Lecture notes: an antibody Fv against a GCN5-related N-acetyltransferase

The target is a GCN5-related N-acetyltransferase from Bacillales, possibly one domain of it: MGWILIGENVDYFSREKLGFIYELYVFSEYRGRGLSRKLMKAGIKELQEKYSEIRLNVFTGNFAKEMYEDFGFVERQVIMTLK

The starting antibody Fv, VH and VL, with each chain numbered sequentially: VH: EVQLVESGGGLIQPGGSLRLSCVVSGFTISDYSMSWIRQAPGKGLEWVSVIYHDGRTYYADSVKGRFTISRDSSQNTLYLQMNSLRAEDTAVYYCARGGELINAWGQGTLVTVSS VL: DIQMTQSPSPLSASVGDRVTITCQASQDTGSPLNWYQQKPGKAPKLLIHDDDDLRAGVPSRFSGSGSGTDFTFTISSLQPEDIATYYCQQVYRGRATFGGGTKVEIK

Predicted complex (target, then binder):
């Protein structure tokens, strides 16, 4: 069906510990059933037991940005590339 | 601020065609799933169609084959092409952001299909 | 596709009453359930997403609960500004379905 990978991360500057969502995946045959939202909700709930802040990375154009915003994530930083 | 502004509604005879437009601002349309939801006068909400951010489209059975959802990222605009209109298509049509969850709504545009 | 049955409809209550609306799905899809409020003459707005998550800015007297096929929306103490029609919604196989709506009126 799919998976979510969560864990602890550390802010580079403040050295404070925070929750982190590393991966979220739903197999194509299970899409359209809200499974990614169920996984996200469960992962956030588990991380909130230990951490006051949760972060994740999203690439430009990636599907999940809409869902992250629905769960209250806000943009924090942008990584820019010179080619 | 997120805004969705529908246009293109009006009075039309059965069998006619209309194209609804929804200009969005405050976000890039191609980053989000977009939906059309309608409400007949005095009735409840009825989902009509969705275009997911990855381009997949779905339609309610009552409109499949007659309506087409599309978007134009350069104009930040969502469209609903409505063909072979019937009296039962009479409704306020809402442009909405989201697919699995509707997190923003326009104010709607009225389509009246009547002889 | 799924069918969503809301009850009661309509519902009359007094200011201060606890109001409970139920939404029953025709099958357990595992999908999140959402609740929307539509005040007379206005577009709907999202109140509760993913079963029980309250949207930012929504008063705490609103709550959601339930799982599987049976979901509940509660207003703990009805206020005059809560006069509206409330809709539940789920998605299955990419297609959304709204409940028939519950119109809440003040006695």
């Amino acid at each position: 069906m799919g998976w979510i990978l969560i864990g602890e991360n550390v802010d580079y500057f403040s050295r404070e510990k925070l929750g982190f969502i590393y991966e979220l995946y739903v197999f194509s045959e299970y899409r359209g059933r809200g499974l990614s939202r169920k996984l996200m909700k469960a992962g956030i709930k588990e991380l909130q037991e230990k951490y006051s802040e949760i972060r994740l990375n999203v690439f430009t154009g990636n599907f999940a940005k809409e869902m992250y915003e629905d769960f209250g994530f806000v943009e924090r930083q942008v990584i820019m590339t010179l080619k | 601020e997120v805004q969705l502004v529908e246009s293109g509604g009006g009075l039309i005879q059965p069998g006619g065609s209309l194209r609804l437009s929804c200009v969005v601002s405050g976000f890039t349309i191609s980053d989000y799933s977009m939906s059309w939801i309608r409400q007949a006068p005095g009735k409840g909400l009825e989902w009509v169609s969705v275009i997911y951010h990855d381009g997949r489209t779905y339609y309610a059975d009552s409109v499949k084959g007659r309506f087409t959802i599309s978007r134009d990222s350069s104009q930040n605009t969502l469209y609903l092409q409505m063909n072979s209109l019937r009296a039962e298509d009479t409704a306020v049509y809402y442009c909405a952001r989201g697919g699995e969850l509707i997190n923003a709504w326009g104010q709607g545009t009225l389509v009246t299909v009547s002889s | 596709d799924i069918q969503m049955t809301q009850s009661p409809s309509p519902l009359s209550a007094s200011v201060g009453d606890r109001v409970t609306i139920t939404c029953q799905a025709s099958q357990d899809t595992g999908s999140p359930l959402n609740w929307y409020q539509q005040k007379p003459g206005k577009a709907p707005k999202l109140l509760i997403h993913d079963d029980d998550d309250l949207r930012a800015g929504v008063p705490s007297r609103f709550s959601g609960s339930g799982s599987g096929t049976d979901f509940t929306f509660t207003i703990s103490s009805l206020q005059p500004e809560d006069i509206a029609t409330y809709y539940c919604q789920q998605v299955y196989r990419g297609r959304a379905t709204f409940g028939g709506g519950t119109k809440v009126e003040i006695k």

Every structure and every outcome below was computed; none was measured.

The first mutant carried one substitution, VL H49D, in the framework beside CDR-L2. Against the incumbent, here the starting design, it was predicted to lose on affinity by a wide margin. H49 had used its side chain to hydrogen-bond to the backbone of the target's D70 and had packed against F71. The model could not place D49 with confidence, so there were no new contacts to compare. A likely reason is repulsion between two acids, D49 and the target's D70. The starting design stayed the incumbent.

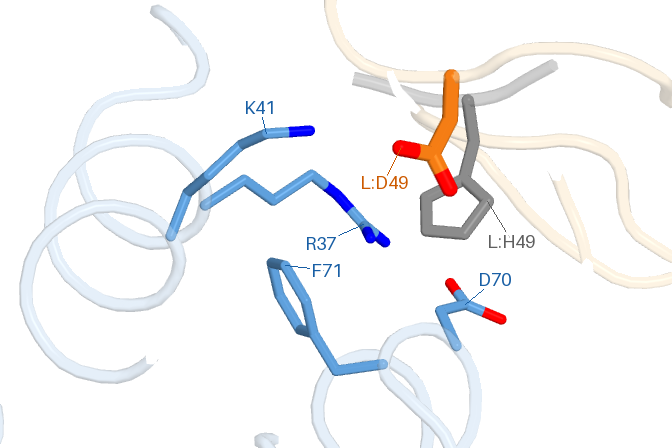
VL H49D with the target's R37, K41, D70 and F71: old side chain gray, new one orange, target residues blue. In every panel, a dashed line is a polar contact in that particular model; a bond that most other predictions lack is treated as absent in the text.

The next mutant paired VH E100R with VH L101E, both in CDR-H3. It was predicted to be a much worse binder. In the incumbent, E100 packed against the target's R37, and L101 lay against R37 and D70. Neither new residue settled into a trustworthy position. R100 would have brought a positive charge towards the target's R37, which probably hurt, but the pair was not separated. The incumbent was unchanged.

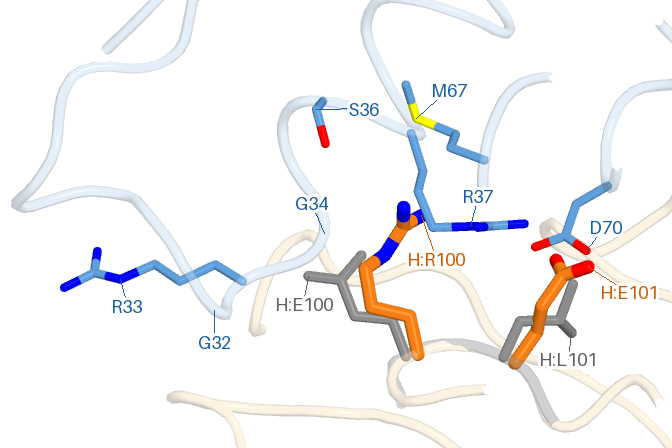
VH E100R and L101E, laid onto the earlier design's pose, near the target's R37 and D70.

VH H53Y in CDR-H2 and VH N103D in CDR-H3 came together in the following mutant. Its interface with the target was predicted to be far weaker. H53 had packed on the target's F63, and N103 had hydrogen-bonded to D70. The modelled pose was too uncertain to show what replaced them. An acid at 103 facing the target's acidic D70 is a plausible cause; nothing in the contacts explains what the tyrosine did. The starting design remained the incumbent.

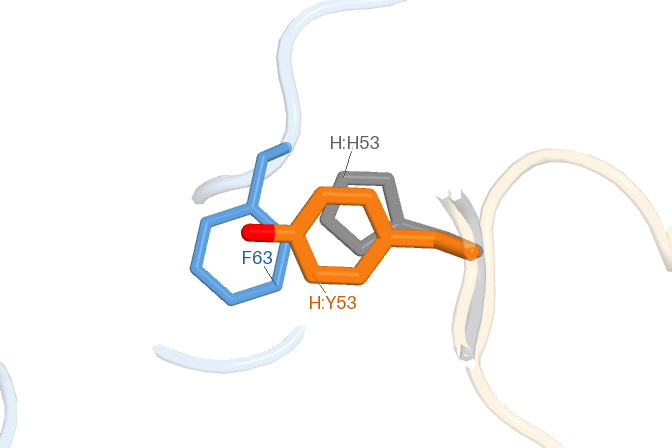
VH H53Y, laid onto the earlier design's pose, near the target's F63.

Three VL substitutions followed: G30N in CDR-L1, with D52N and D53E in CDR-L2. Taking the incumbent as the baseline, this mutant was predicted to lower affinity for the target greatly. G30 had only grazed the target's R33 and K38, whereas D52 and D53 had each formed a salt bridge with K41. No reliable contacts could be read for the new side chains. Asparagine at 52 has no charge to offer K41, which may have contributed, though the three changes cannot be told apart. The incumbent stood.

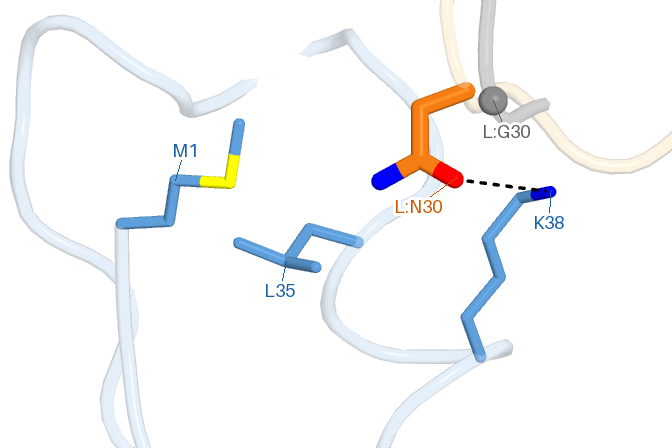
VL G30N near the target's M1, L35 and K38.

VH L101R was then tested alone. Affinity for the target was predicted to go down sharply. The leucine had packed on the target's R37 and D70; the arginine had no dependable placement. Since this mutant isolated the position, the loss belongs to the substitution itself. Probably the site favored a greasy side chain over a charged one, a reading that also fits the earlier mutant with glutamate here. The starting design was kept.

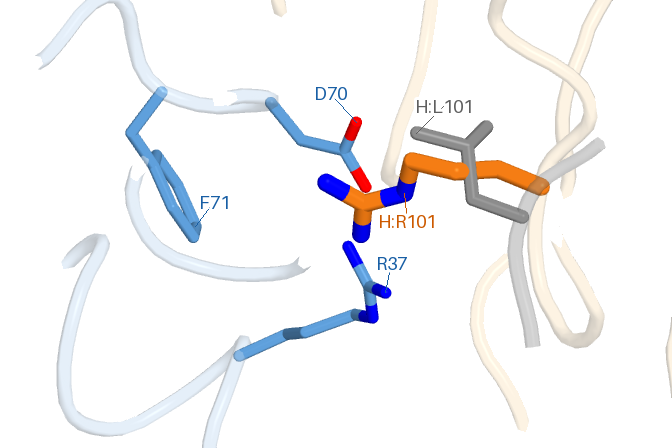
VH L101R near the target's R37, D70 and F71.

VL D53T, another single substitution, sat in CDR-L2. Against the incumbent, it was predicted to tie on affinity. The salt bridge between D53 and the target's K41 gave way to a slight touch from T53. Elsewhere, VH D31 gained a salt bridge with the target's K65, which may have made up for the lost one. A tie did not displace the incumbent, so D53 stayed.

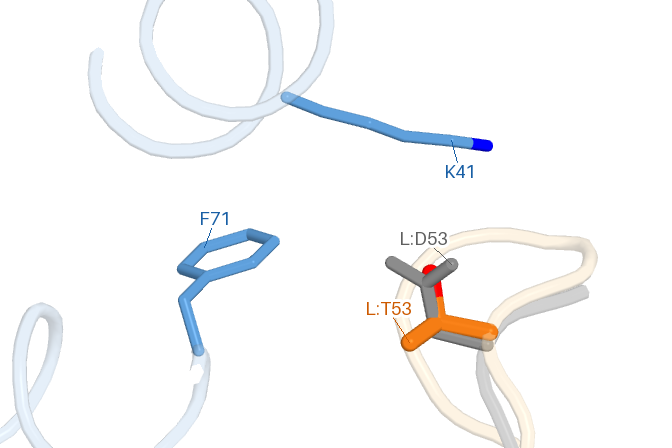
VL D53T near the target's K41 and F71.

The next mutant combined VH G98L and VH N103S in CDR-H3 with VL D52M in CDR-L2. It was predicted to be a much worse binder. G98 had lightly touched the target's E66, N103 had hydrogen-bonded to D70, and D52 had formed a salt bridge with K41. None of the replacements could be placed reliably. Methionine cannot form a salt bridge, so losing that link to K41 is one likely cost, but no single substitution can be blamed. The incumbent did not change.

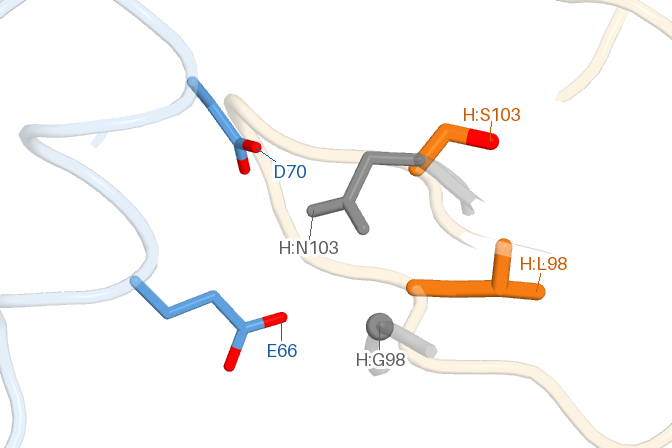
VH N103S and G98L, laid onto the earlier design's pose, near the target's E66 and D70.

Another triple mutant joined VH Y32F in CDR-H1, VH L101S in CDR-H3 and VL P32F in CDR-L1. Its interface was predicted to be far weaker. Y32 had packed on the target's E66 and E69 and hydrogen-bonded to E69; L101 had covered R37 and D70; P32 had rested on G34, R37 and K38. The new arrangement was not resolved with confidence. Small, polar serine probably gave up the greasy contact of L101, in keeping with the L101R result, but the other two changes may have mattered too. The starting design held its place.

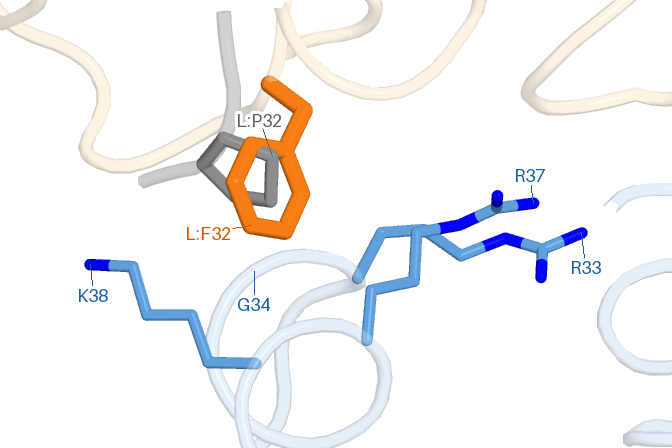
VL P32F near the target's R33, G34, R37 and K38.

VH G98D in CDR-H3 was joined with VL D50E in CDR-L2. Relative to the incumbent, the mutant was predicted to lower affinity for the target by a large amount. G98 had made only light contact with the target's E66. D50 had done much more: a salt bridge with R37, a hydrogen bond from its backbone to K41, and packing on F71. Neither replacement had a clear modelled position. An acid at 98 would probably have been repelled by the target's E66, while the effect of D50E remained unisolated. The incumbent was retained.

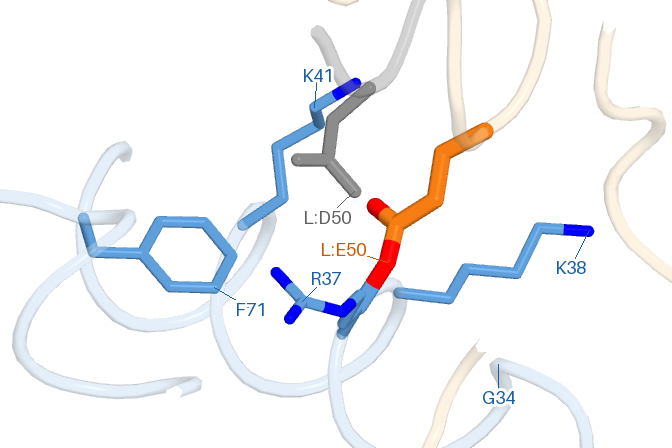
VL D50E near the target's G34, R37, K38, K41 and F71.

VL R93E changed one residue in CDR-L3. Affinity for the target was predicted to go up, a plain gain. Backbone-to-backbone hydrogen bonding with the target's G32 was present before and after. What disappeared was the crowding of R93's positive charge near the target's R33, and relief from that repulsion is the likely reason. This mutant became the incumbent, so E93 was carried forward.

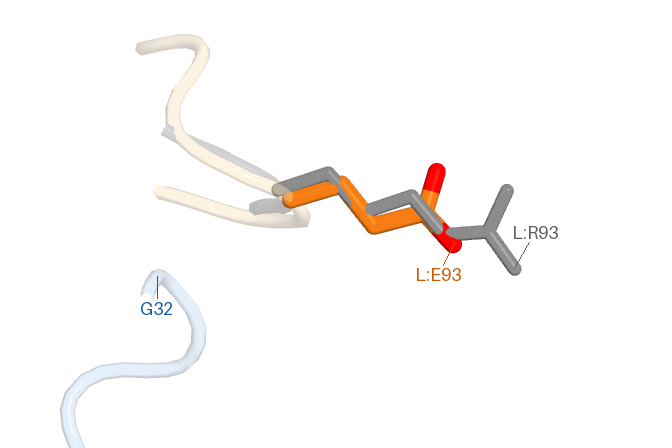
VL R93E near the target's G32.

On that background, VL D53W in CDR-L2 was combined with VL Y92F in CDR-L3. Against the incumbent, the mutant was predicted to win on affinity. W53 exchanged the salt bridge with the target's K41 for packing on K41, I44, K45 and F71. F92 lost the steady contact Y92 had made with R33. VH L101 also stopped packing on R37, while VL D52 gained a salt bridge with K45. The broad aromatic surface of tryptophan may have outweighed the losses, but the pair was not separated. Both substitutions entered the incumbent.

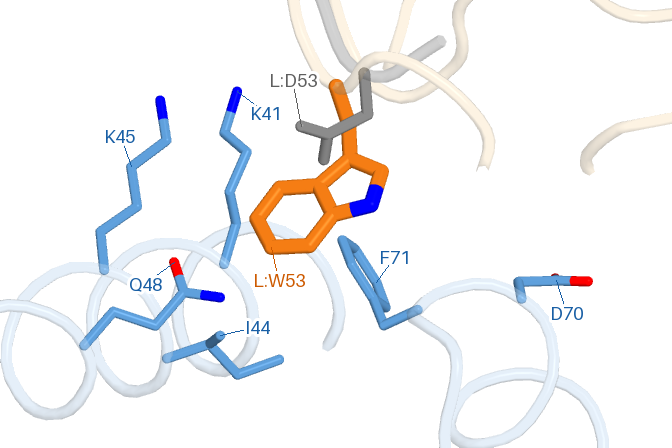
VL D53W near the target's K41, I44, K45, Q48, D70 and F71.

VL H49L in the framework and VL W53Y in CDR-L2 were tried next. The mutant was predicted to be a worse binder. L49 still packed on the target's D70 and F71 but lost the side-chain hydrogen bond to the backbone of D70. Y53 kept contact with K41, I44 and F71, and its side chain hydrogen-bonded to the backbone of F71. Nearby, VL D50 lost its salt bridge with R37, though VH E100 gained one. Leucine's inability to replace histidine's hydrogen bond may have contributed. H49 and W53 stayed in the incumbent.

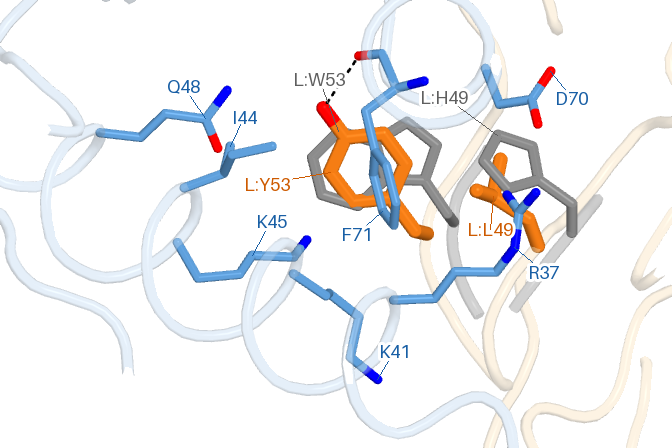
VL W53Y and H49L near the target's R37, K41, I44, K45, Q48, D70 and F71.

A triple mutant then brought together VH L101N in CDR-H3, VL S31A in CDR-L1 and VL D50P in CDR-L2. Its interface was predicted to be much weaker. In the incumbent, L101 packed on the target's D70, S31 brushed R33, and D50 again held R37 and K41 and packed on F71. The replacements had no pose worth interpreting. Proline has no charge with which to hold R37, a probable cost, although the substitutions were never split. The incumbent was unaltered.

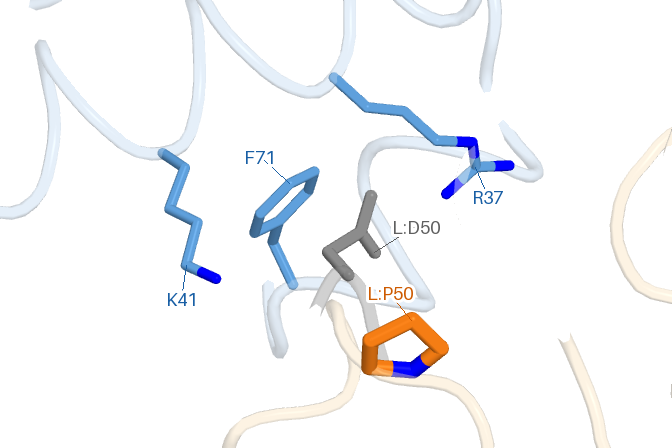
VL D50P near the target's R37, K41 and F71.

VL S31G, in CDR-L1, was tested by itself. Compared with the incumbent, it was predicted to keep affinity at baseline. Serine and glycine both made only slight contact with the target's R33, so there was probably little side-chain interaction to lose. The incumbent kept S31.

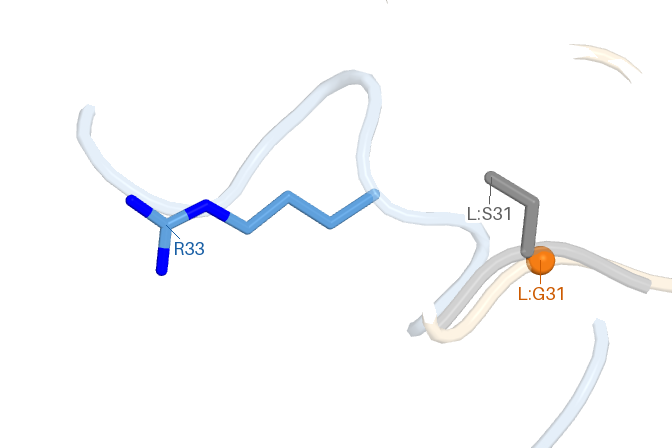
VL S31G near the target's R33.

The same S31G then returned alongside VL W53D in CDR-L2 and VL G94N in CDR-L3. Affinity for the target was predicted to go up. D53 restored the salt bridge with the target's K41 in place of tryptophan's packing, and N94 regained a backbone-to-backbone hydrogen bond with G32. VH L101 packed on R37 again, and VL D51 formed a salt bridge with K38; VL H49 lost its contacts with D70. Since S31G alone had been neutral, the gain probably needed at least one of its partners, perhaps through the restored charge pairing at 53. All three substitutions were carried forward.

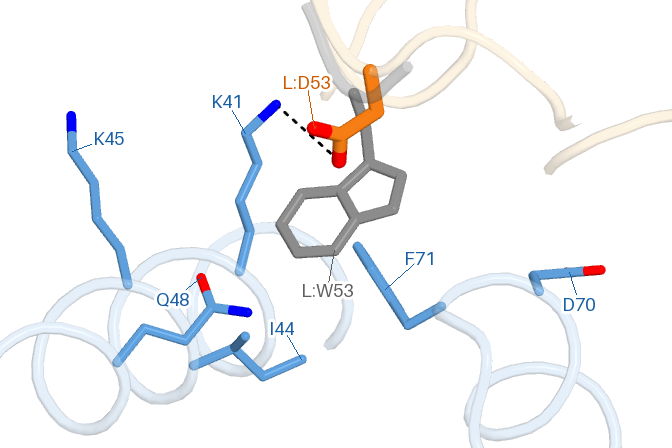
VL W53D near the target's K41, I44, K45, Q48, D70 and F71.

Another mutant combined VH H53D in CDR-H2, VH G99L in CDR-H3 and VL G31A in CDR-L1. Against the incumbent, it was predicted to lose on affinity. D53 still packed on the target's F63, but the side-chain hydrogen bond that H53 had made to the backbone of F63 was gone. L99 touched E66 as lightly as G99 had, and A31 kept only faint contact with R33 and K38. VH E100 gained packing on G34. The missing hydrogen bond is a possible reason, not an isolated one. The incumbent stayed in place.

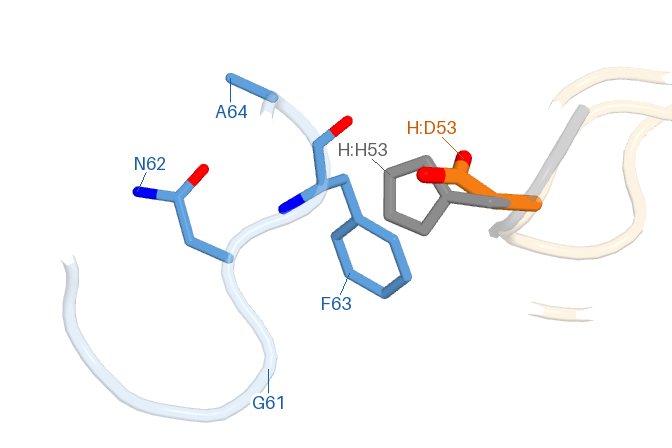
VH H53D near the target's G61, N62, F63 and A64.

That left the mutant with VL S31G, Y92F, R93E and G94N as the overall best, predicted to bind far better than the start, with moderate confidence in its modelled interface: VH: EVQLVESGGGLIQPGGSLRLSCVVSGFTISDYSMSWIRQAPGKGLEWVSVIYHDGRTYYADSVKGRFTISRDSSQNTLYLQMNSLRAEDTAVYYCARGGELINAWGQGTLVTVSS VL: DIQMTQSPSPLSASVGDRVTITCQASQDTGGPLNWYQQKPGKAPKLLIHDDDDLRAGVPSRFSGSGSGTDFTFTISSLQPEDIATYYCQQVFENRATFGGGTKVEIK

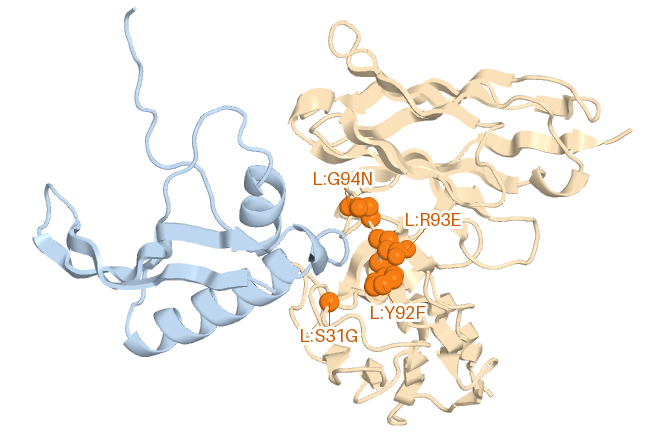
The whole final complex, target pale blue and binder pale orange, with side chains that differ from the start as orange spheres.

What did this target want from a binder? The predictions favored leucine at VH 101, against the target's R37 and D70: arginine alone failed badly, and glutamate, serine and asparagine all appeared in losing combinations. They favored histidine at VL 49, where aspartate alone was much worse and leucine came with a loss. Aspartates at VL 50 and 52 suited the basic patch of R37 and K41; their replacements always lost, but never in isolation. VL 53 was more forgiving, since threonine tied and both tryptophan and aspartate appeared in improved mutants.

At VL 93, near the target's R33, glutamate was preferred to arginine. Glycine at VL 31 was neutral alone, while F92 and N94 arrived in winning combinations and cannot be credited separately. In VH, keeping Y32, H53, E100 and N103 was the safer course, because changes there were seen only in losing combinations. The general caution was about charge: avoid adding acids beside the target's D70 and E66, or bases beside R33 and R37.